# Designing a nanobody against a TfoX/Sxy family protein

The target is a TfoX/Sxy family protein from an unclassified Caulobacter.

Target sequence: MSVSDAFGERARDLLAVAPDLRFRKMFGEIGAYSGDLFFALVADEAVWLKTDDVNEADFVEAGVPLFVYGEKDGKPMSLRYRRLPDAAWDDEDEARRWIGLGLDAARRAKAGKAGKGKKKPVKVDLGPGPWDG

Starting nanobody, numbered sequentially along the chain: QVQLVESGGGLVQAGGSLRLSCAASGFTSEIFAMYWYRQAPGKEREWVAAISVLIGKTEYADSVKGRFTISRDNAKNTVYLQMNSLKPEDTAVYYCYVDLGRDYWGQGTQVTVSA

Computed backbone of the complex, before any changes:
């Protein structure tokens, strides 16, 4: 199990600066959404924020590692997510800054995809969900 | 815009195999996980398998472990369900599902396993 219940609750409280926060728990890990923006992972008793070419230098300067989830052919397998700096846990202004950087990366990724397709939207008729959504 | 399209269903004899596909399109945000559910006539829809799209971890319902394999092709944004050693009790409409703040369901693909 990658995330204890206690740590998961601490992470939820910290990440609550993000609007419309939702957790999706799977495989002992937690994915965090702000609305439809996937911006953070909770794994290995840490919070990992989405990075991109714009924000990664801030995380590198803070000295935090890249998220590694496995190994293939002796090489680590990773995602472009980096650990939330320790300062964020005890300083609300730091928390807002770092979480904001992650949210901004998620927004840029969504905006980049949206800008590619300017065609007329096609309506999707989604069936009922298991919880009548 | 958002679409989940299942394919690959059909009629097969017990002991046979089928491979289902679920192609996802119109999503502008990362998807954490994709799921397969199924619904047999007169029964409630039940979970079958899940895959973390980000890291590739998989999980299965006990009734299908060892017989079904979920996998993904990130380049095609497609998830597969390889169903082997099929039994008549596997007969159902199979649905692809994504939770991205809202429920997104495919239209389903019929799998029928004859004795």
């Amino acid at each position: 199990m990658s995330v204890s219940d206690a740590f998961g609750e601490r992470a939820r409280d910290l990440l609550a600066v993000a609007p419309d926060l939702r957790f999706r728990k799977m495989f002992g890990e937690i994915g965090a959404y702000s609305g439809d923006l996937f911006f953070a992972l909770v794994a290995d008793e840490a919070v990992w924020l989405k990075t991109d070419d714009v924000n990664e230098a801030d995380f590198v300067e803070a000295g935090v590692p890249l998220f590694v989830y496995g190994e293939k052919d002796g090489k680590p397998m990773s995602l472009r997510y980096r650990r939330l700096p320790d300062a964020a846990w005890d300083d609300e202004d730091e928390a807002r800054r770092w979480i904001g950087l992650g949210l901004d990366a998620a927004r840029r990724a969504k905006a980049g995809k949206a800008g590619k397709g300017k065609k007329k939207p096609v309506k999707v008729d989604l069936g009922p969900g298991p919880w009548d959504g | 815009q958002v679409q989940l399209v299942e394919s690959g269903g059909g009629l097969v004899q017990a002991g046979g195999s089928l491979r289902l596909s679920c192609a996802a399109s119109g999503f502008t945000s990362e998807i954490f996980a994709m799921y397969w559910y199924r619904q047999a006539p007169g029964k409630e829809r039940e979970w079958v398998a899940a895959i973390s799209v980000l890291i590739g971890k998989t999980e299965y319902a006990d009734s299908v472990k060892g017989r079904f394999t979920i996998s993904r092709d990130n380049a095609k944004n497609t998830v597969y369900l390889q169903m082997n050693s099929l039994k008549p009790e596997d007969t159902a409409v199979y649905y692809c599902y994504v939770d991205l703040g809202r429920d997104y369901w495919g239209q389903g693909t019929q799998v029928t396993v004859s004795a």

The structures and outcomes here are all computed, with no assay behind them.

## CDR1 and CDR3

Q: Would you expect T28Y+E30H to destabilise the starting complex?

A: Yes, the complex is predicted to be less stable. In the binder's CDR1, Thr28 rests against target Lys110 and Lys113, while Glu30 touches target Phe38, forms a salt bridge with Lys50 and hydrogen-bonds to Tyr81. Losing that negative charge may hurt, but the mutant cannot be placed reliably, and either mutation could be responsible. The starting design remains the baseline.

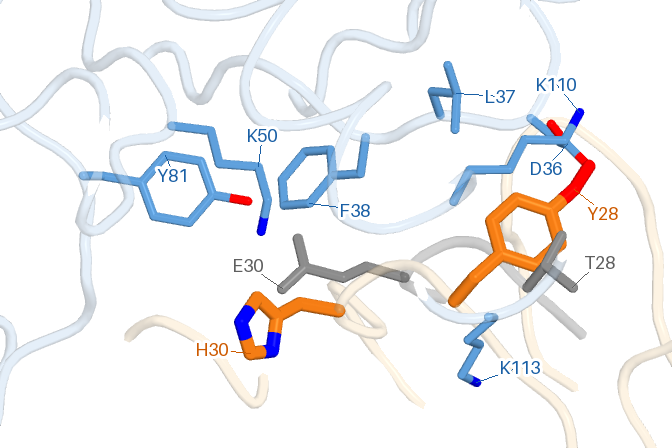
T28Y+E30H near target Phe38, Lys50, Tyr81, Lys110 and Lys113, with old side chains gray, new ones orange and target residues blue. Throughout, dashed lines are the polar contacts of just the one model drawn; a bond that most other predictions lack is treated as absent in the text.

Q: How would affinity compare with the baseline after F32L+D99G+G101A?

A: Predicted affinity is lower. Binder Phe32 normally sits among target Arg24, Met26, Gly31, Tyr33 and Phe38. In CDR3, Asp99 pairs with target Arg24, and Gly101 grazes target Arg22. The new contacts are uncertain, though leucine and glycine may leave space unfilled.

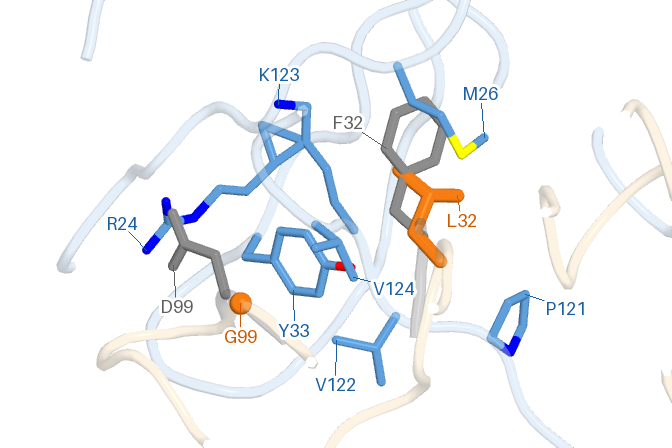
F32L and D99G beside target Arg24, Met26 and Tyr33.

Q: Does I31Y+Y104R outperform the baseline?

A: No, it is predicted to underperform. Binder Ile31 only brushes target Tyr33, and binder Tyr104 makes no consistent target contact. With no dependable structure for the mutant, the contacts do not explain the loss.

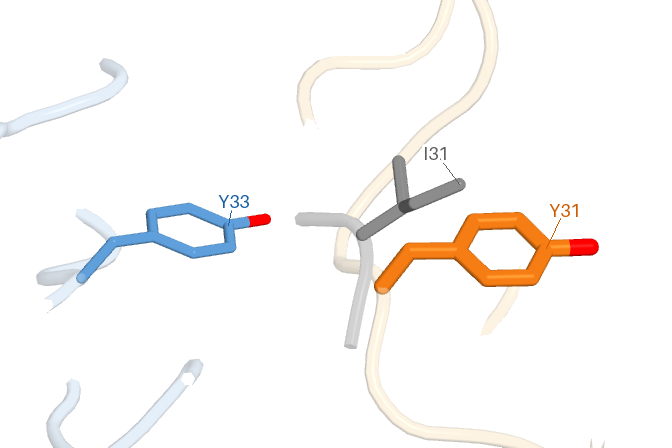
I31Y beside target Tyr33.

## CDR2 and the neighbouring loops

Q: Is A50M+S52W+K57Y a better binder, a worse one, or equivalent?

A: A worse binder, by prediction. All three original CDR2 residues lie against target Phe27. Ala50 also meets target Met26, and Lys57 forms a salt bridge with target Glu29. Three bulky replacements may crowd this patch while removing a charge pair, although their arrangement is unresolved.

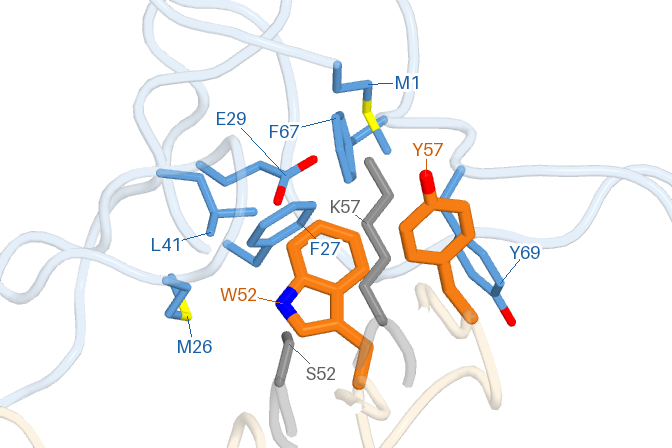
S52W and K57Y near target Met26, Phe27 and Glu29.

Q: Is T28A+I55R expected to keep, gain or lose binding?

A: It is expected to lose binding. Alanine shortens the binder side chain facing target Lys110 and Lys113, while arginine puts a charge where binder Ile55 leans on target Tyr69. Either could spoil the packing, but no clear binding orientation emerges.

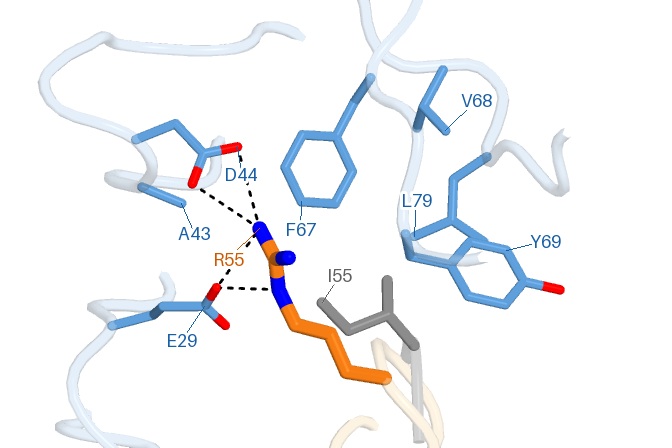
I55R near target Phe67, Tyr69 and Leu79.

Q: Would I31L+T58M+E59F bind less well than the baseline?

A: Yes, modelled binding is weaker. Binder Glu59 lies against target Phe27, while binder Ile31 and Thr58 skim target Tyr33 and Phe27, respectively. The mutant's placement is uncertain, but adding hydrophobic groups near an aromatic ring apparently does not guarantee a fit.

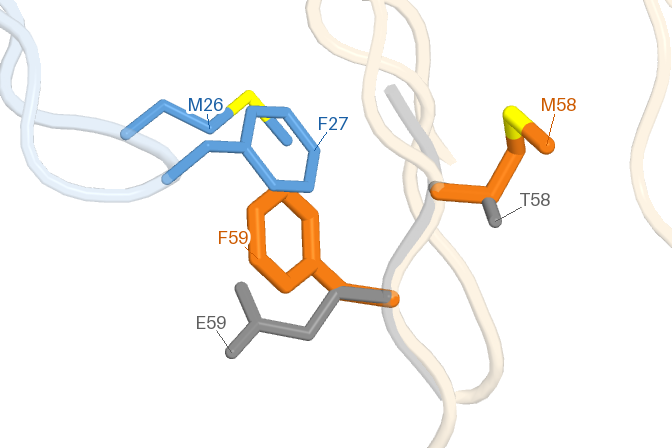
E59F and T58M overlaid on the earlier pose, beside target Met26 and Phe27.

Q: Would you expect A33G+S52M+D99M to destabilise the complex?

A: No, the complex is predicted to be far more stable, and this mutant becomes the baseline. Where binder Ser52 meets only target Phe27, Met52 reaches Met26, Phe27 and Glu29. Binder Met99 gives up aspartate's salt bridge to target Arg24 but still lies against it, and gains a backbone hydrogen bond with target Tyr33. Binder Gly33 retains little of alanine's contact with target Met26.

The binder also shifts. Its Glu30 gains a backbone hydrogen bond with target Tyr33, its Phe32 reaches target Ile30, and its Tyr97 hydrogen-bonds to target Arg24, while its Lys57 loses the bridge to target Glu29. Flexible, nonpolar methionines may mould well to this surface, though no single mutation can take the credit.

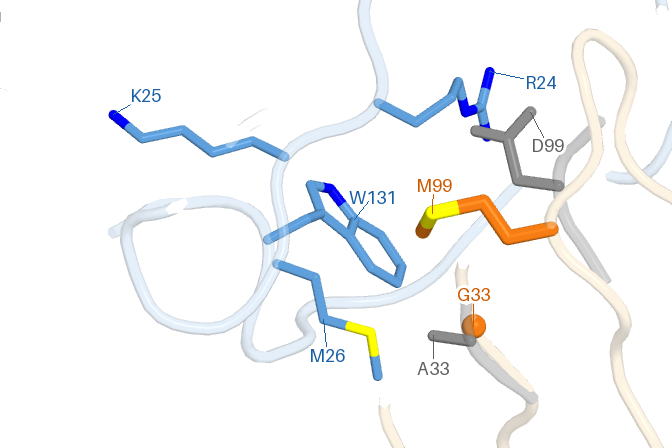
D99M and A33G near target Arg24, Lys25 and Met26, with the earlier binder overlaid on the new pose.

Q: Imagine the baseline with E30F+M34V+T58V. How would its affinity compare?

A: Predicted affinity is far lower. Phenylalanine cannot reproduce binder Glu30's salt bridge to target Lys50 or its hydrogen bond to Tyr81. Binder Met34 and Thr58 only graze target Met26 and Phe27, respectively. That makes E30F a plausible suspect, but it is not tested alone and the new contacts are unknown.

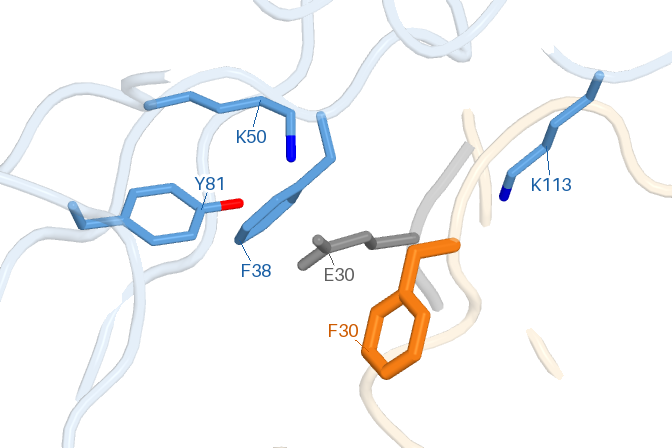
E30F overlaid on the earlier pose, near target Phe38, Lys50 and Tyr81.

## The target surface from Arg22 to Phe38

Q: Is it fair to say that L100A+G101S outperforms the baseline?

A: Yes, it is predicted to bind better and becomes the baseline. In CDR3, Leu100's packing against target Tyr33 and Asp36 gives way to a backbone hydrogen bond between Ala100 and target Arg24. Binder Ser101 takes over that packing, hydrogen-bonds to Asp36 in place of glycine's backbone bond, and adds backbone bonds with target Arg22 and Arg24. The loop may now lie more closely along the target strand.

Elsewhere, binder Thr28 and Ser29 gain contacts with target Asp36, and binder Lys57 regains its salt bridge. Hydrogen bonds from binder Ser29, Glu30 and Tyr97 to target Phe38, Tyr81 and Arg24, respectively, disappear.

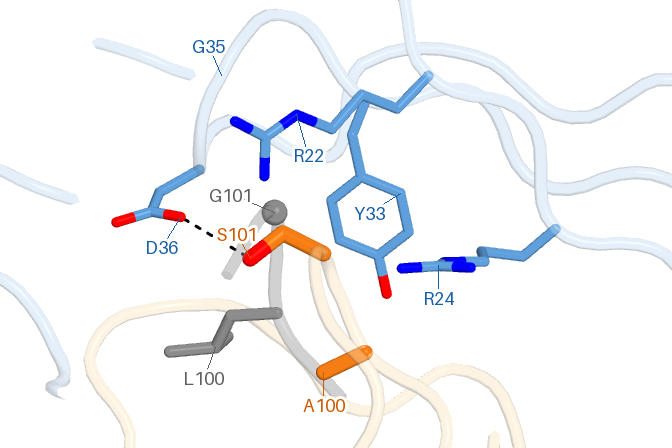
L100A+G101S beside target Arg22, Arg24, Tyr33 and Asp36.

Q: How does Y35L+I51G rate: better, worse or equivalent?

A: Far worse in predicted binding. Binder Tyr35 presses on target Met26, and aromatic rings generally suit methionine. Binder Ile51 hardly reaches target Met26 and Phe27, but glycine there could loosen CDR2. Both explanations are tentative without a reliable mutant structure.

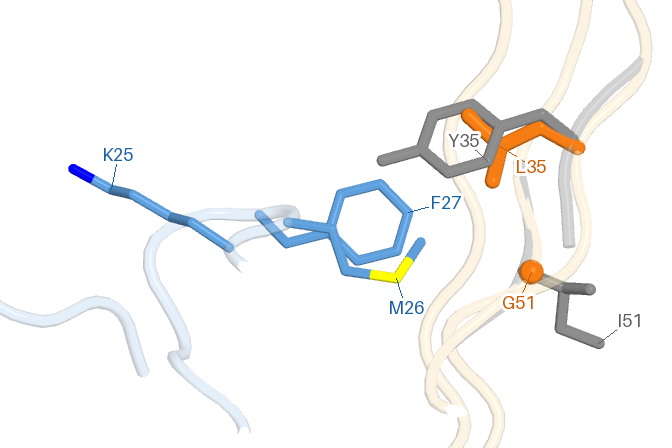
Y35L+I51G overlaid on the earlier pose, beside target Lys25, Met26 and Phe27.

Q: Should we expect F32Y+I55A to keep, gain or lose binding?

A: A large loss is predicted. Binder Phe32 is surrounded by target residues including Arg24, Met26, Ile30, Phe38 and Leu41, so an added hydroxyl may lack room or a partner. Alanine also trims the side chain that binder Ile55 lays against target Tyr69 and Leu79. The mutant has no well-defined pose, and the two effects cannot be separated.

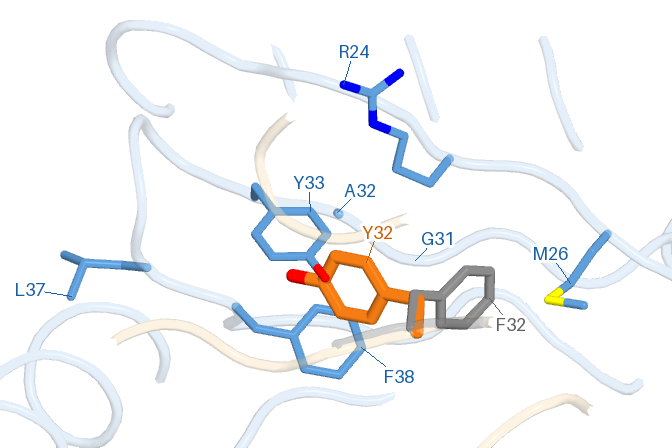
F32Y overlaid on the earlier pose, among target Arg24, Met26, Tyr33 and Phe38.

Q: Would T58V+S101G bind less well than the baseline?

A: No, it is computed to bind better, and both mutations carry forward. Binder Val58, like threonine, only skims target Phe27. Restoring binder Gly101 keeps the backbone bond with target Arg22 but drops serine's contacts with Arg24, Tyr33 and Asp36.

As the binder shifts, its Thr28 and Ser29 leave target Asp36. Thr28 meets target Lys110, while Ser29 touches target Leu37 and hydrogen-bonds to the Phe38 backbone. Binder Lys57 again loses its salt bridge. These trades do not clearly explain the gain, but Ser101 appears dispensable here.

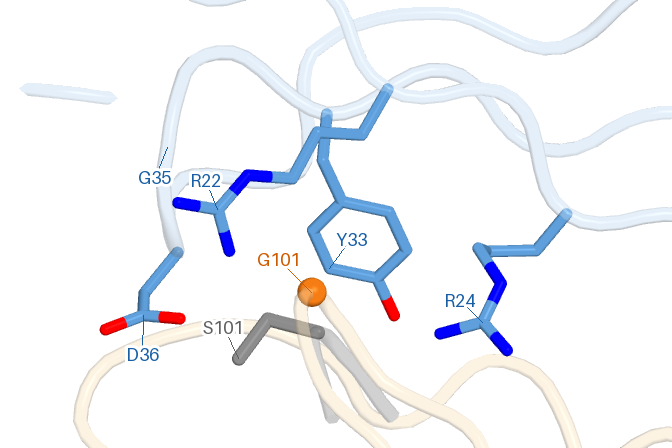
S101G beside target Arg22, Arg24, Tyr33 and Asp36.

## Charged positions around the interface

Q: Would you expect F27E+D103Y to destabilise the complex?

A: Yes, predicted stability falls sharply. The binder's own Phe27 only brushes target Lys113, whereas its Asp103 forms a salt bridge with target Arg24 that tyrosine cannot replace. Losing that pair may matter, as may disturbing CDR1 with a new charge, but the mutant's contacts are unresolved.

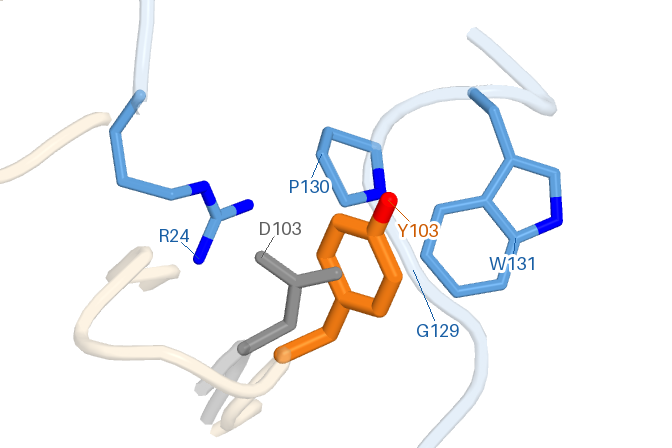
D103Y overlaid on the earlier pose, near target Arg24, Pro130 and Trp131.

Q: If the binder differs from the baseline only by E30D+K57R, how does its affinity compare?

A: Predicted affinity is roughly unchanged, so the baseline stays. Binder Asp30 keeps the backbone bond with target Tyr33 and the contact with Phe38, and recovers a salt bridge to Lys50 that the baseline lacks. Binder Arg57 rests on target Phe27 as lysine does. A shift brings binder Phe32 against target Lys25 and binder Leu54 against target Tyr81. Preserving both charges may explain the tolerance, though the extra contacts bring no clear benefit.

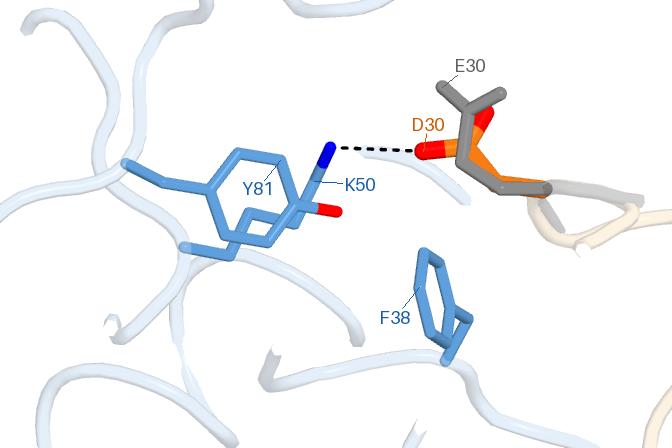
E30D beside target Phe38, Lys50 and Tyr81.

Q: Does K57S+D103S outperform the baseline?

A: No, it is predicted to underperform by a wide margin. Serine is probably too short to replace binder Lys57 against target Phe27, and it lacks the charge that pairs binder Asp103 with target Arg24. The mutant cannot be positioned with confidence, and either loss could contribute.

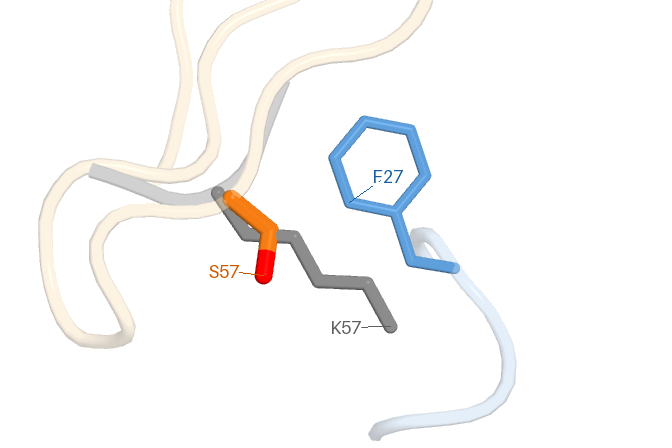
K57S overlaid on the earlier pose, beside target Phe27.

## The whole interface

The best design carries A33G+S52M+T58V+D99M+L100A. Its interface is confidently modelled, and its predicted binding is far better than the starting design's.

Final sequence: QVQLVESGGGLVQAGGSLRLSCAASGFTSEIFGMYWYRQAPGKEREWVAAIMVLIGKVEYADSVKGRFTISRDNAKNTVYLQMNSLKPEDTAVYYCYVMAGRDYWGQGTQVTVSA

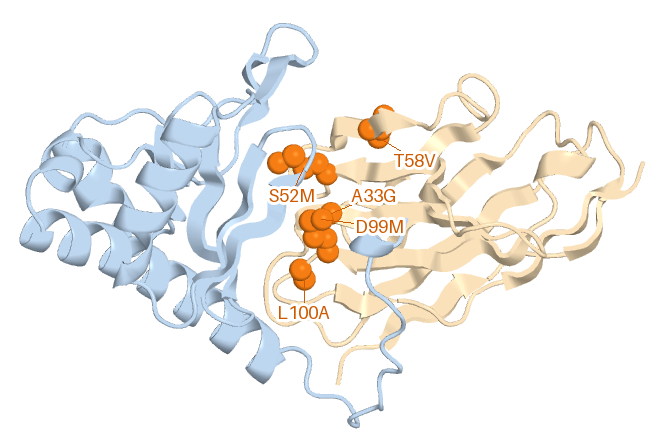
The final complex, with the target pale blue, the binder pale orange and side chains that differ from the start as orange spheres.

What does this target want? Every mutant combines mutations, so preferences at single positions are inferences. The predictions favor a nonpolar centre, with binder Phe32 among target Met26, Tyr33, Phe38 and Leu41, binder Tyr35 against target Met26, and binder Ile55 against target Tyr69 and Leu79. Around target Phe27, they favor a small residue at binder position 50, flexible methionine at 52 and a long side chain at 57, either lysine or arginine.

Near target Arg22 and Arg24, they favor binder Met99 followed by small residues that make backbone hydrogen bonds, with Asp103 supplying a negative charge. Binder position 30 appears to accept either acidic residue. The combinations to avoid are those that remove the acids at binder positions 30 or 103, replace Phe32, trim Tyr35 or Ile55, or load CDR2 with several bulky side chains at once.